An aromatic side chain, a phenylalanine on a β-strand, is the landmark of this site on the transcriptional coactivator p15 (PC4) C-terminal domain-containing protein from Planctomycetota. The binder is a helical minibinder of 70 residues. All structures and binding effects described here are computed, not measured.

Target: MKPVHVIRLRGITASVFANIAETKNGDVTFHKVSMQRTYKDGSEFKTTSTFGRDDLPIVRLLTDRAWQFILDTEATRGREENSAE

Starting binder: SNPDDFTPSQWNFVEFLWQYLLEGGEIADLIITVMKKTGRSEKDAARFLRDVKKAKTYDEAAAAFAKLLN

At the start, the binder's Phe16, Tyr20 (helix 1), Leu30 and Thr33 (helix 2) surround that phenylalanine, target Phe45. Helix 1 also crosses the neighbouring strands, while binder Trp11, Tyr58 and Asp59 meet the target's N-terminus. Each mutant is built from, and compared with, the best design so far, the incumbent.

The predicted effect of F6Y, E15Q, D29A and I32V on binding is strongly negative. The mutant cannot be placed reliably, so its contacts are unknown. Binder Glu15 forms a salt bridge with target Arg8 that neutral glutamine cannot keep, but the three peripheral mutations may also contribute.

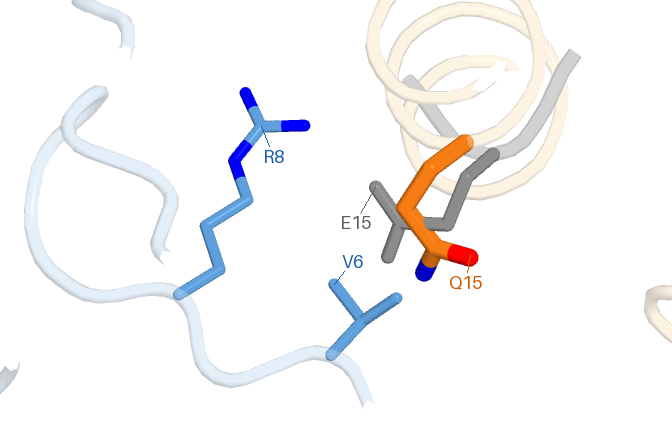
E15Q beside target Val6 and Arg8, with the old side chain gray, the new one orange and target residues blue. Dashes in these pictures mark polar contacts in a single prediction; the description keeps to bonds found in a majority of the models.

With F6I and T33S, predicted binding goes down sharply, and the binding mode is uncertain. Binder Thr33 hydrogen-bonds to the backbone of target Phe45 and rests against that residue. Serine keeps the hydroxyl but lacks the methyl, a possible cost alongside losing the binder's Phe6 ring.

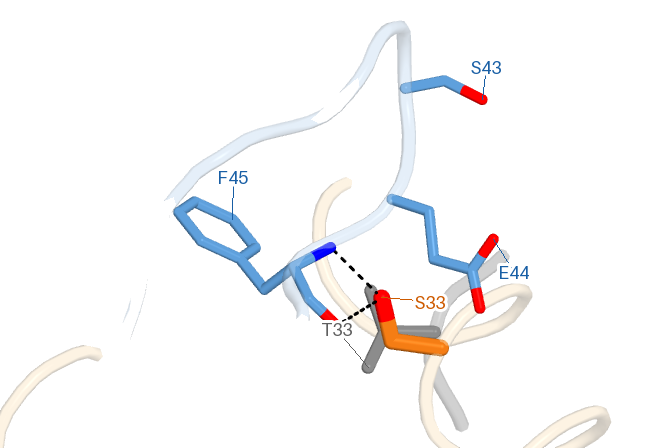
T33S with target Ser43, Glu44 and Phe45.

According to the model, E15H with Y20P likely diminishes binding greatly. No dependable complex emerges. Histidine probably gives up the salt bridge to target Arg8, while proline removes a ring from target Phe45 and may distort helix 1.

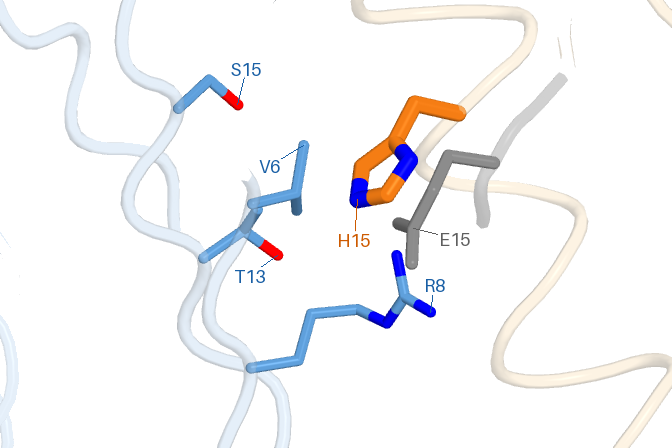
E15H with target Val6, Arg8, Thr13 and Ser15.

The modelled F6D, W11Y mutant appears to be a much weaker binder, with no settled position. Binder Trp11 covers target Met1, Lys2 and Pro3 and hydrogen-bonds to the Met1 backbone. Tyrosine may be too small to replace it, and F6D adds a charge nearby.

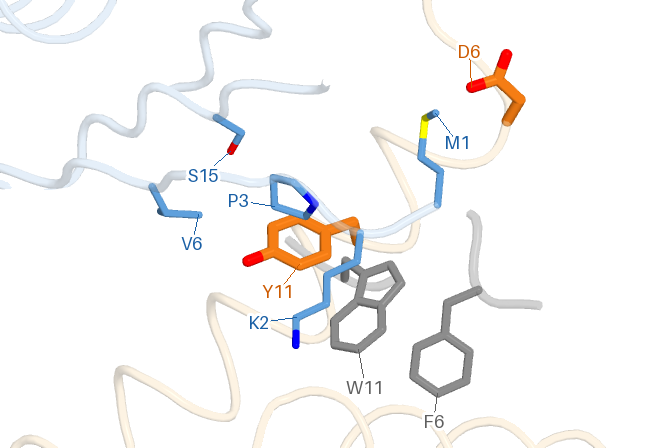
W11Y and F6D near target Met1, Lys2 and Pro3.

Introducing D4I and Y20R lowers predicted affinity and leaves the docking uncertain. Binder Asp4 only grazes target Met1, so the likelier cause is exchanging the Tyr20 ring for a flexible, charged chain against hydrophobic target Phe45.

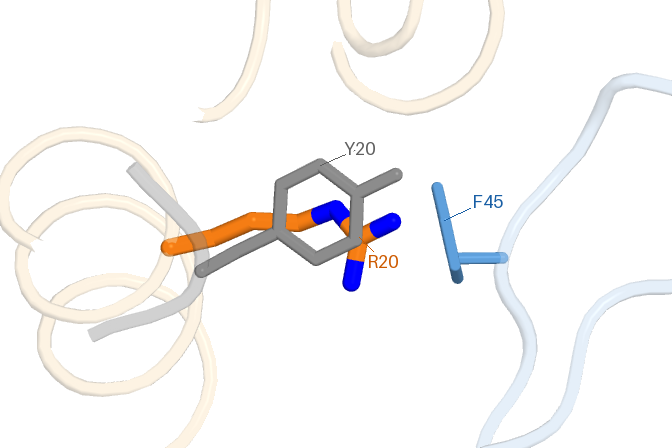
Y20R beside target Phe45.

In short, the prediction for F6V, F16L, Y20Q and D59N is far worse. The model finds no convincing fit. Both binder rings facing target Phe45 disappear, as does the charge that pairs Asp59 with target Lys2, and these losses cannot be separated.

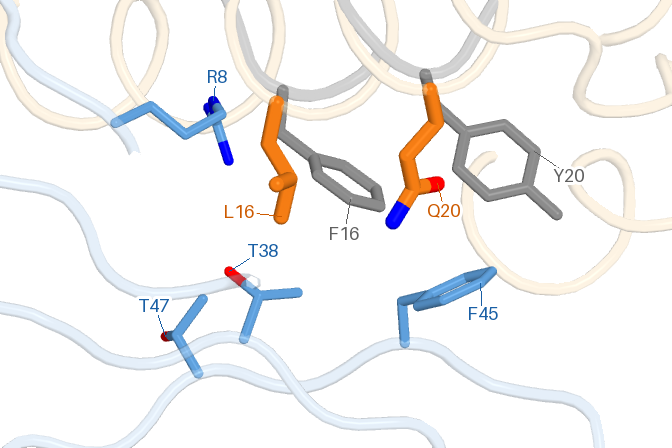
F16L and Y20Q, laid onto the incumbent's pose, near target Thr38 and Phe45.

The computed effect of F6N, F16Q, L30Y and T33M is strongly negative, with no trustworthy arrangement of the chains. The binder's pocket for target Phe45 becomes more polar at position 16 and bulkier at 30 and 33, which may crowd it. Methionine also lacks the hydroxyl of Thr33.

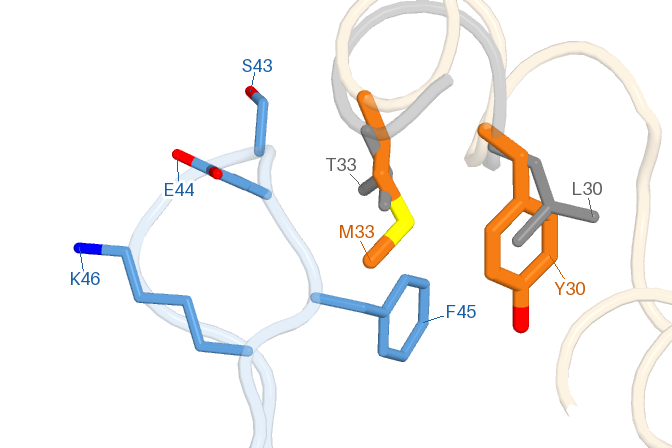
T33M and L30Y, laid onto the incumbent's pose, near target Glu44 and Phe45.

When D5S, W11N, N12T and D29L are made, expected binding drops steeply and the interface is unresolved. Asparagine offers little of the surface that binder Trp11 lays on the target's N-terminus, and threonine may not reach target Ser15, the hydrogen-bond partner of binder Asn12.

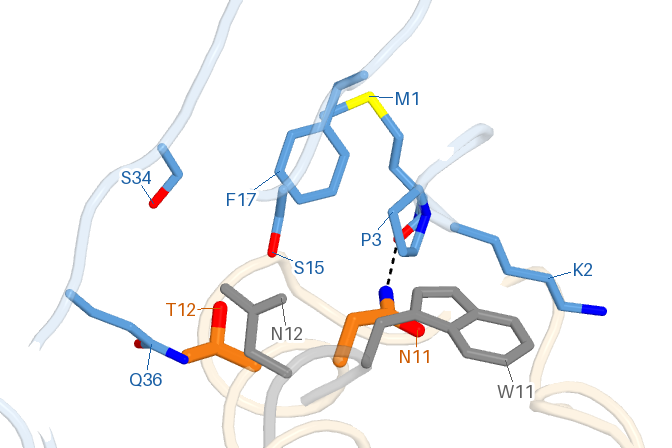
W11N and N12T with target Met1, Pro3, Ser15 and Gln36.

The model suggests that D4K, E15Y, D29N and K36E together have little effect on binding. Binder Tyr15 lies against target Val6 and Arg8, and binder Glu23 takes over the salt bridge to Arg8. However, K36E turns a salt bridge with target Glu44 into a meeting of like charges. Gains and losses may cancel, and the starting design remains the incumbent.

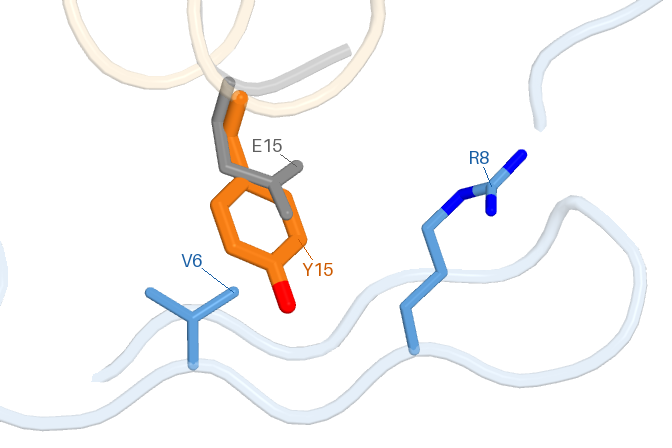
E15Y with target Val6 and Arg8.

The F16I, Y20W mutant looks like a far weaker binder in the model, which cannot position it with confidence. Both binder positions beside target Phe45 stay hydrophobic, so shape may matter: isoleucine is branched and shorter than phenylalanine, and tryptophan is broader than tyrosine.

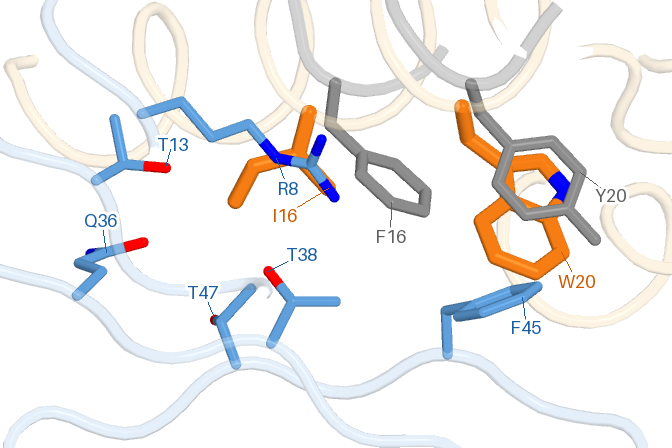
F16I and Y20W near target Thr38 and Phe45.

Introducing D4V and D59N greatly lowers computed affinity, leaving no reliable complex. On helix 4, binder Asn59 lacks the charge for a salt bridge with target Lys2. That is a plausible cause, although a hydrophobic residue in the loop at binder position 4 may also contribute.

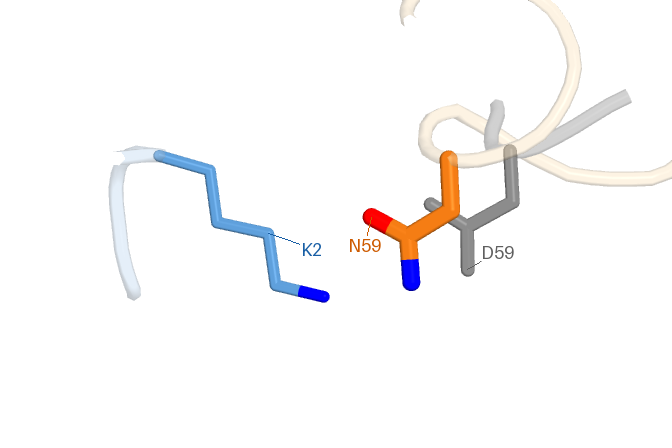
D59N beside target Lys2.

In a word, the prediction for E15Y with L22K is better. Binder Tyr15 again lies on target Val6 and Arg8, and binder Glu23 again pairs with Arg8, this time with binder Lys36 retained. The arginine thus gains an aromatic neighbour and still has a counter-charge, a likely benefit. Binder Lys22 makes no lasting target contact, though an indirect role is possible. Both mutations enter the incumbent.

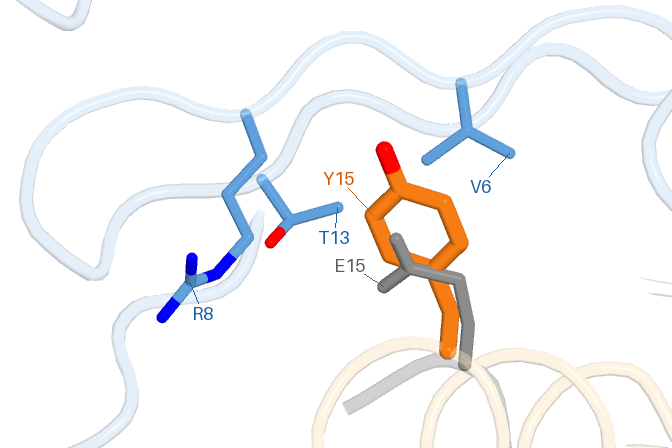
E15Y with target Val6, Arg8 and Thr13.

The predicted effect of N12H and A28K is about neutral. Binder His12 trades the hydrogen bond to target Ser15 for bonds to Ser34 and contact with Thr13, while binder Lys28 stays clear of the target. The backbone hydrogen bond to target Met1 shifts from binder Phe6 to Asp4. Contacts are rearranged without evident gain, and neither mutation is kept.

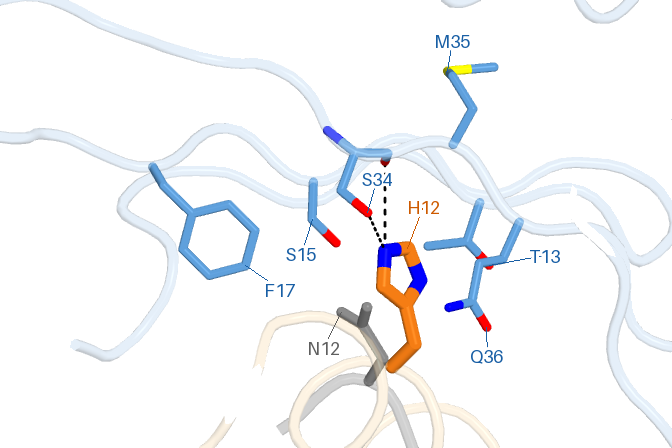
N12H with target Thr13, Ser15, Ser34 and Gln36.

With F16T and K36E, predicted binding falls sharply and no clear binding mode remains. Threonine cannot cover target Thr38 and Phe45 as binder Phe16 does. K36E removes the salt bridge to target Glu44 but was tolerated in another combination, so suspicion falls mainly on F16T.

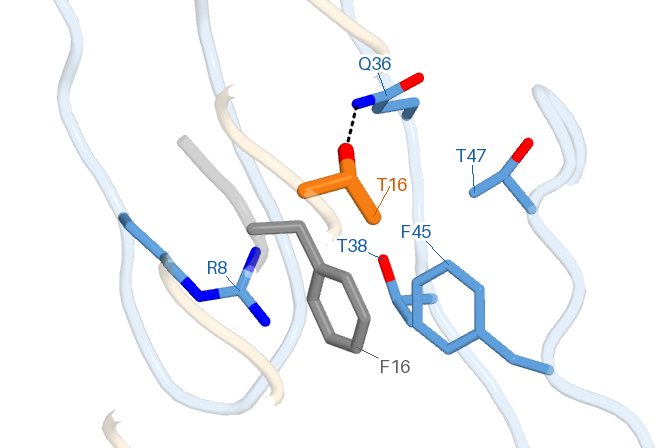
F16T near target Thr38 and Phe45.

According to the model, F16Y with K36T likely weakens binding greatly, leaving the binder's placement in doubt. Even an added hydroxyl may fit poorly against target Thr38 and Phe45, although the salt bridge to target Glu44 is removed at the same time.

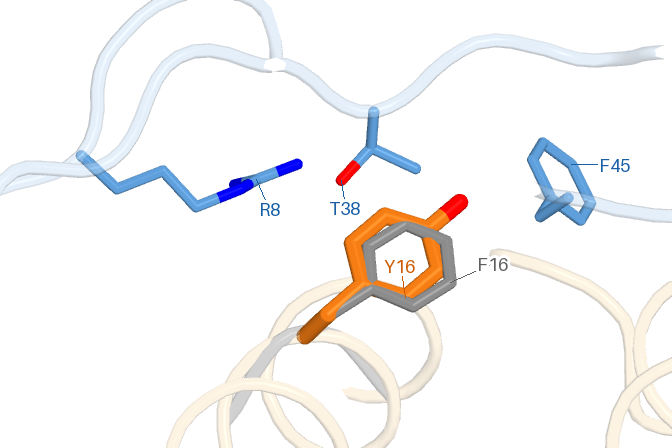
F16Y with target Arg8, Thr38 and Phe45.

The modelled W11M, Y15N, F16H, I32N mutant is seemingly a much weaker binder, without a credible fit. Large rings along binder helix 1 become smaller or more polar, presumably thinning coverage of the target's N-terminus, Arg8 and Phe45 at once.

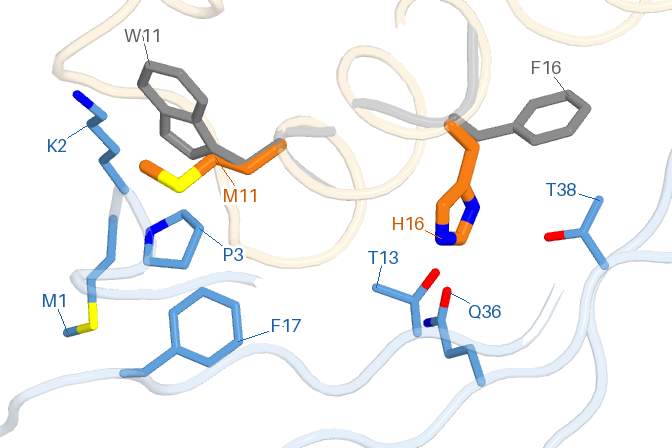
W11M and F16H, laid onto the incumbent's pose, with target Met1, Pro3 and Thr38.

Introducing F6M and P8A leaves predicted affinity about the same. Binder Met6 keeps the hydrogen bond to target Met1, which uses only backbone atoms, and binder Ala8 still touches target Phe17. Binder Asn12 loses contact with target Gln36. Neither mutation is adopted.

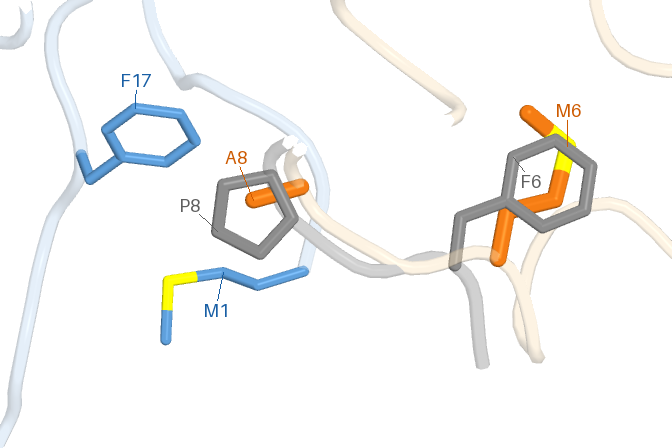
P8A and F6M with target Met1 and Phe17.

Summed up, the prediction for N2S, P8Q, N12H and Q19M is better. Binder Gln8 keeps the contact with target Phe17, and binder His12 leaves Ser15 to rest on target Thr13, Gln36 and Thr47. Binder Met19 may suit the aliphatic stem of target Arg8 better than glutamine, while binder Ser2 has no steady contact. No single mutation can be credited, and all four enter the incumbent.

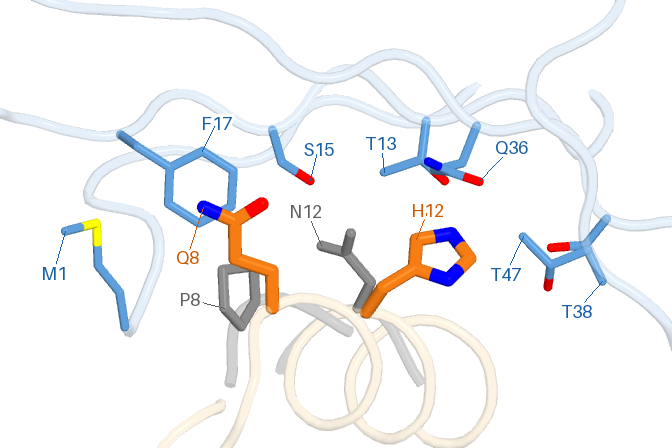
N12H and P8Q with target Thr13, Phe17, Gln36 and Thr47.

The computed effect of H12K and A28K is positive. Binder Lys12 leaves the histidine's partners to lie along target Ser15 and Phe17 and hydrogen-bond to Ser34, a role that suits a long chain with a polar tip. Binder Lys28 remains off the interface, so H12K is the likelier contributor, though it is not isolated. Both are kept.

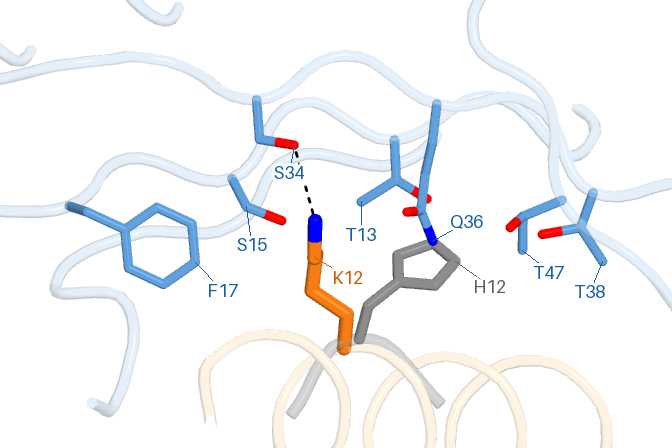
H12K with target Ser15, Phe17 and Ser34.

This mutant is the best design overall, predicted to bind far better than the start and with a confidently modelled interface. Relative to the start, it carries N2S, P8Q, N12K, E15Y, Q19M, L22K and A28K.

Final binder: SSPDDFTQSQWKFVYFLWMYLKEGGEIKDLIITVMKKTGRSEKDAARFLRDVKKAKTYDEAAAAFAKLLN

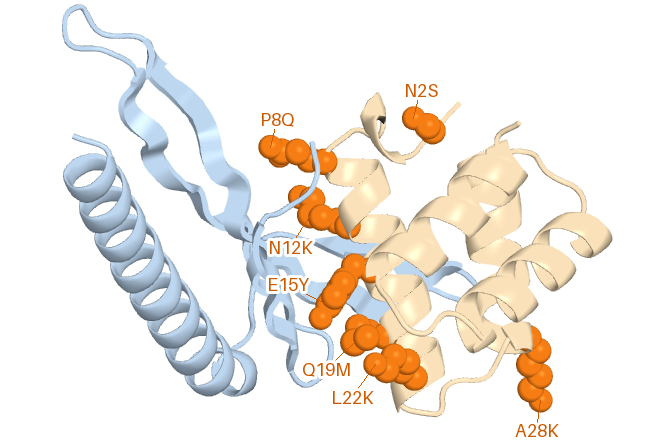
The final complex, with the target pale blue, the binder pale orange and side chains that differ from the start as orange spheres.

The predictions favor a closely fitted hydrophobic pocket for target Phe45, made by binder Phe16, Tyr20 and Leu30, with Thr33 bonding to the target backbone. At the target's N-terminus they favor the large ring of binder Trp11, supported by Tyr58 and by acidic Asp59 opposite target Lys2. Target Arg8 appears best served by aromatic Tyr15, aliphatic Met19 and acidic Glu23. A long, polar-tipped residue at binder position 12 suits target Ser15, Phe17 and Ser34, and Lys36 complements target Glu44, while binder position 8 accepts varied side chains.

The predictions argue against replacing binder Trp11, Phe16, Tyr20, Thr33 or Asp59, even conservatively. Every mutant that does so fares worse, although each carries other mutations as well, so the individual costs remain inferences.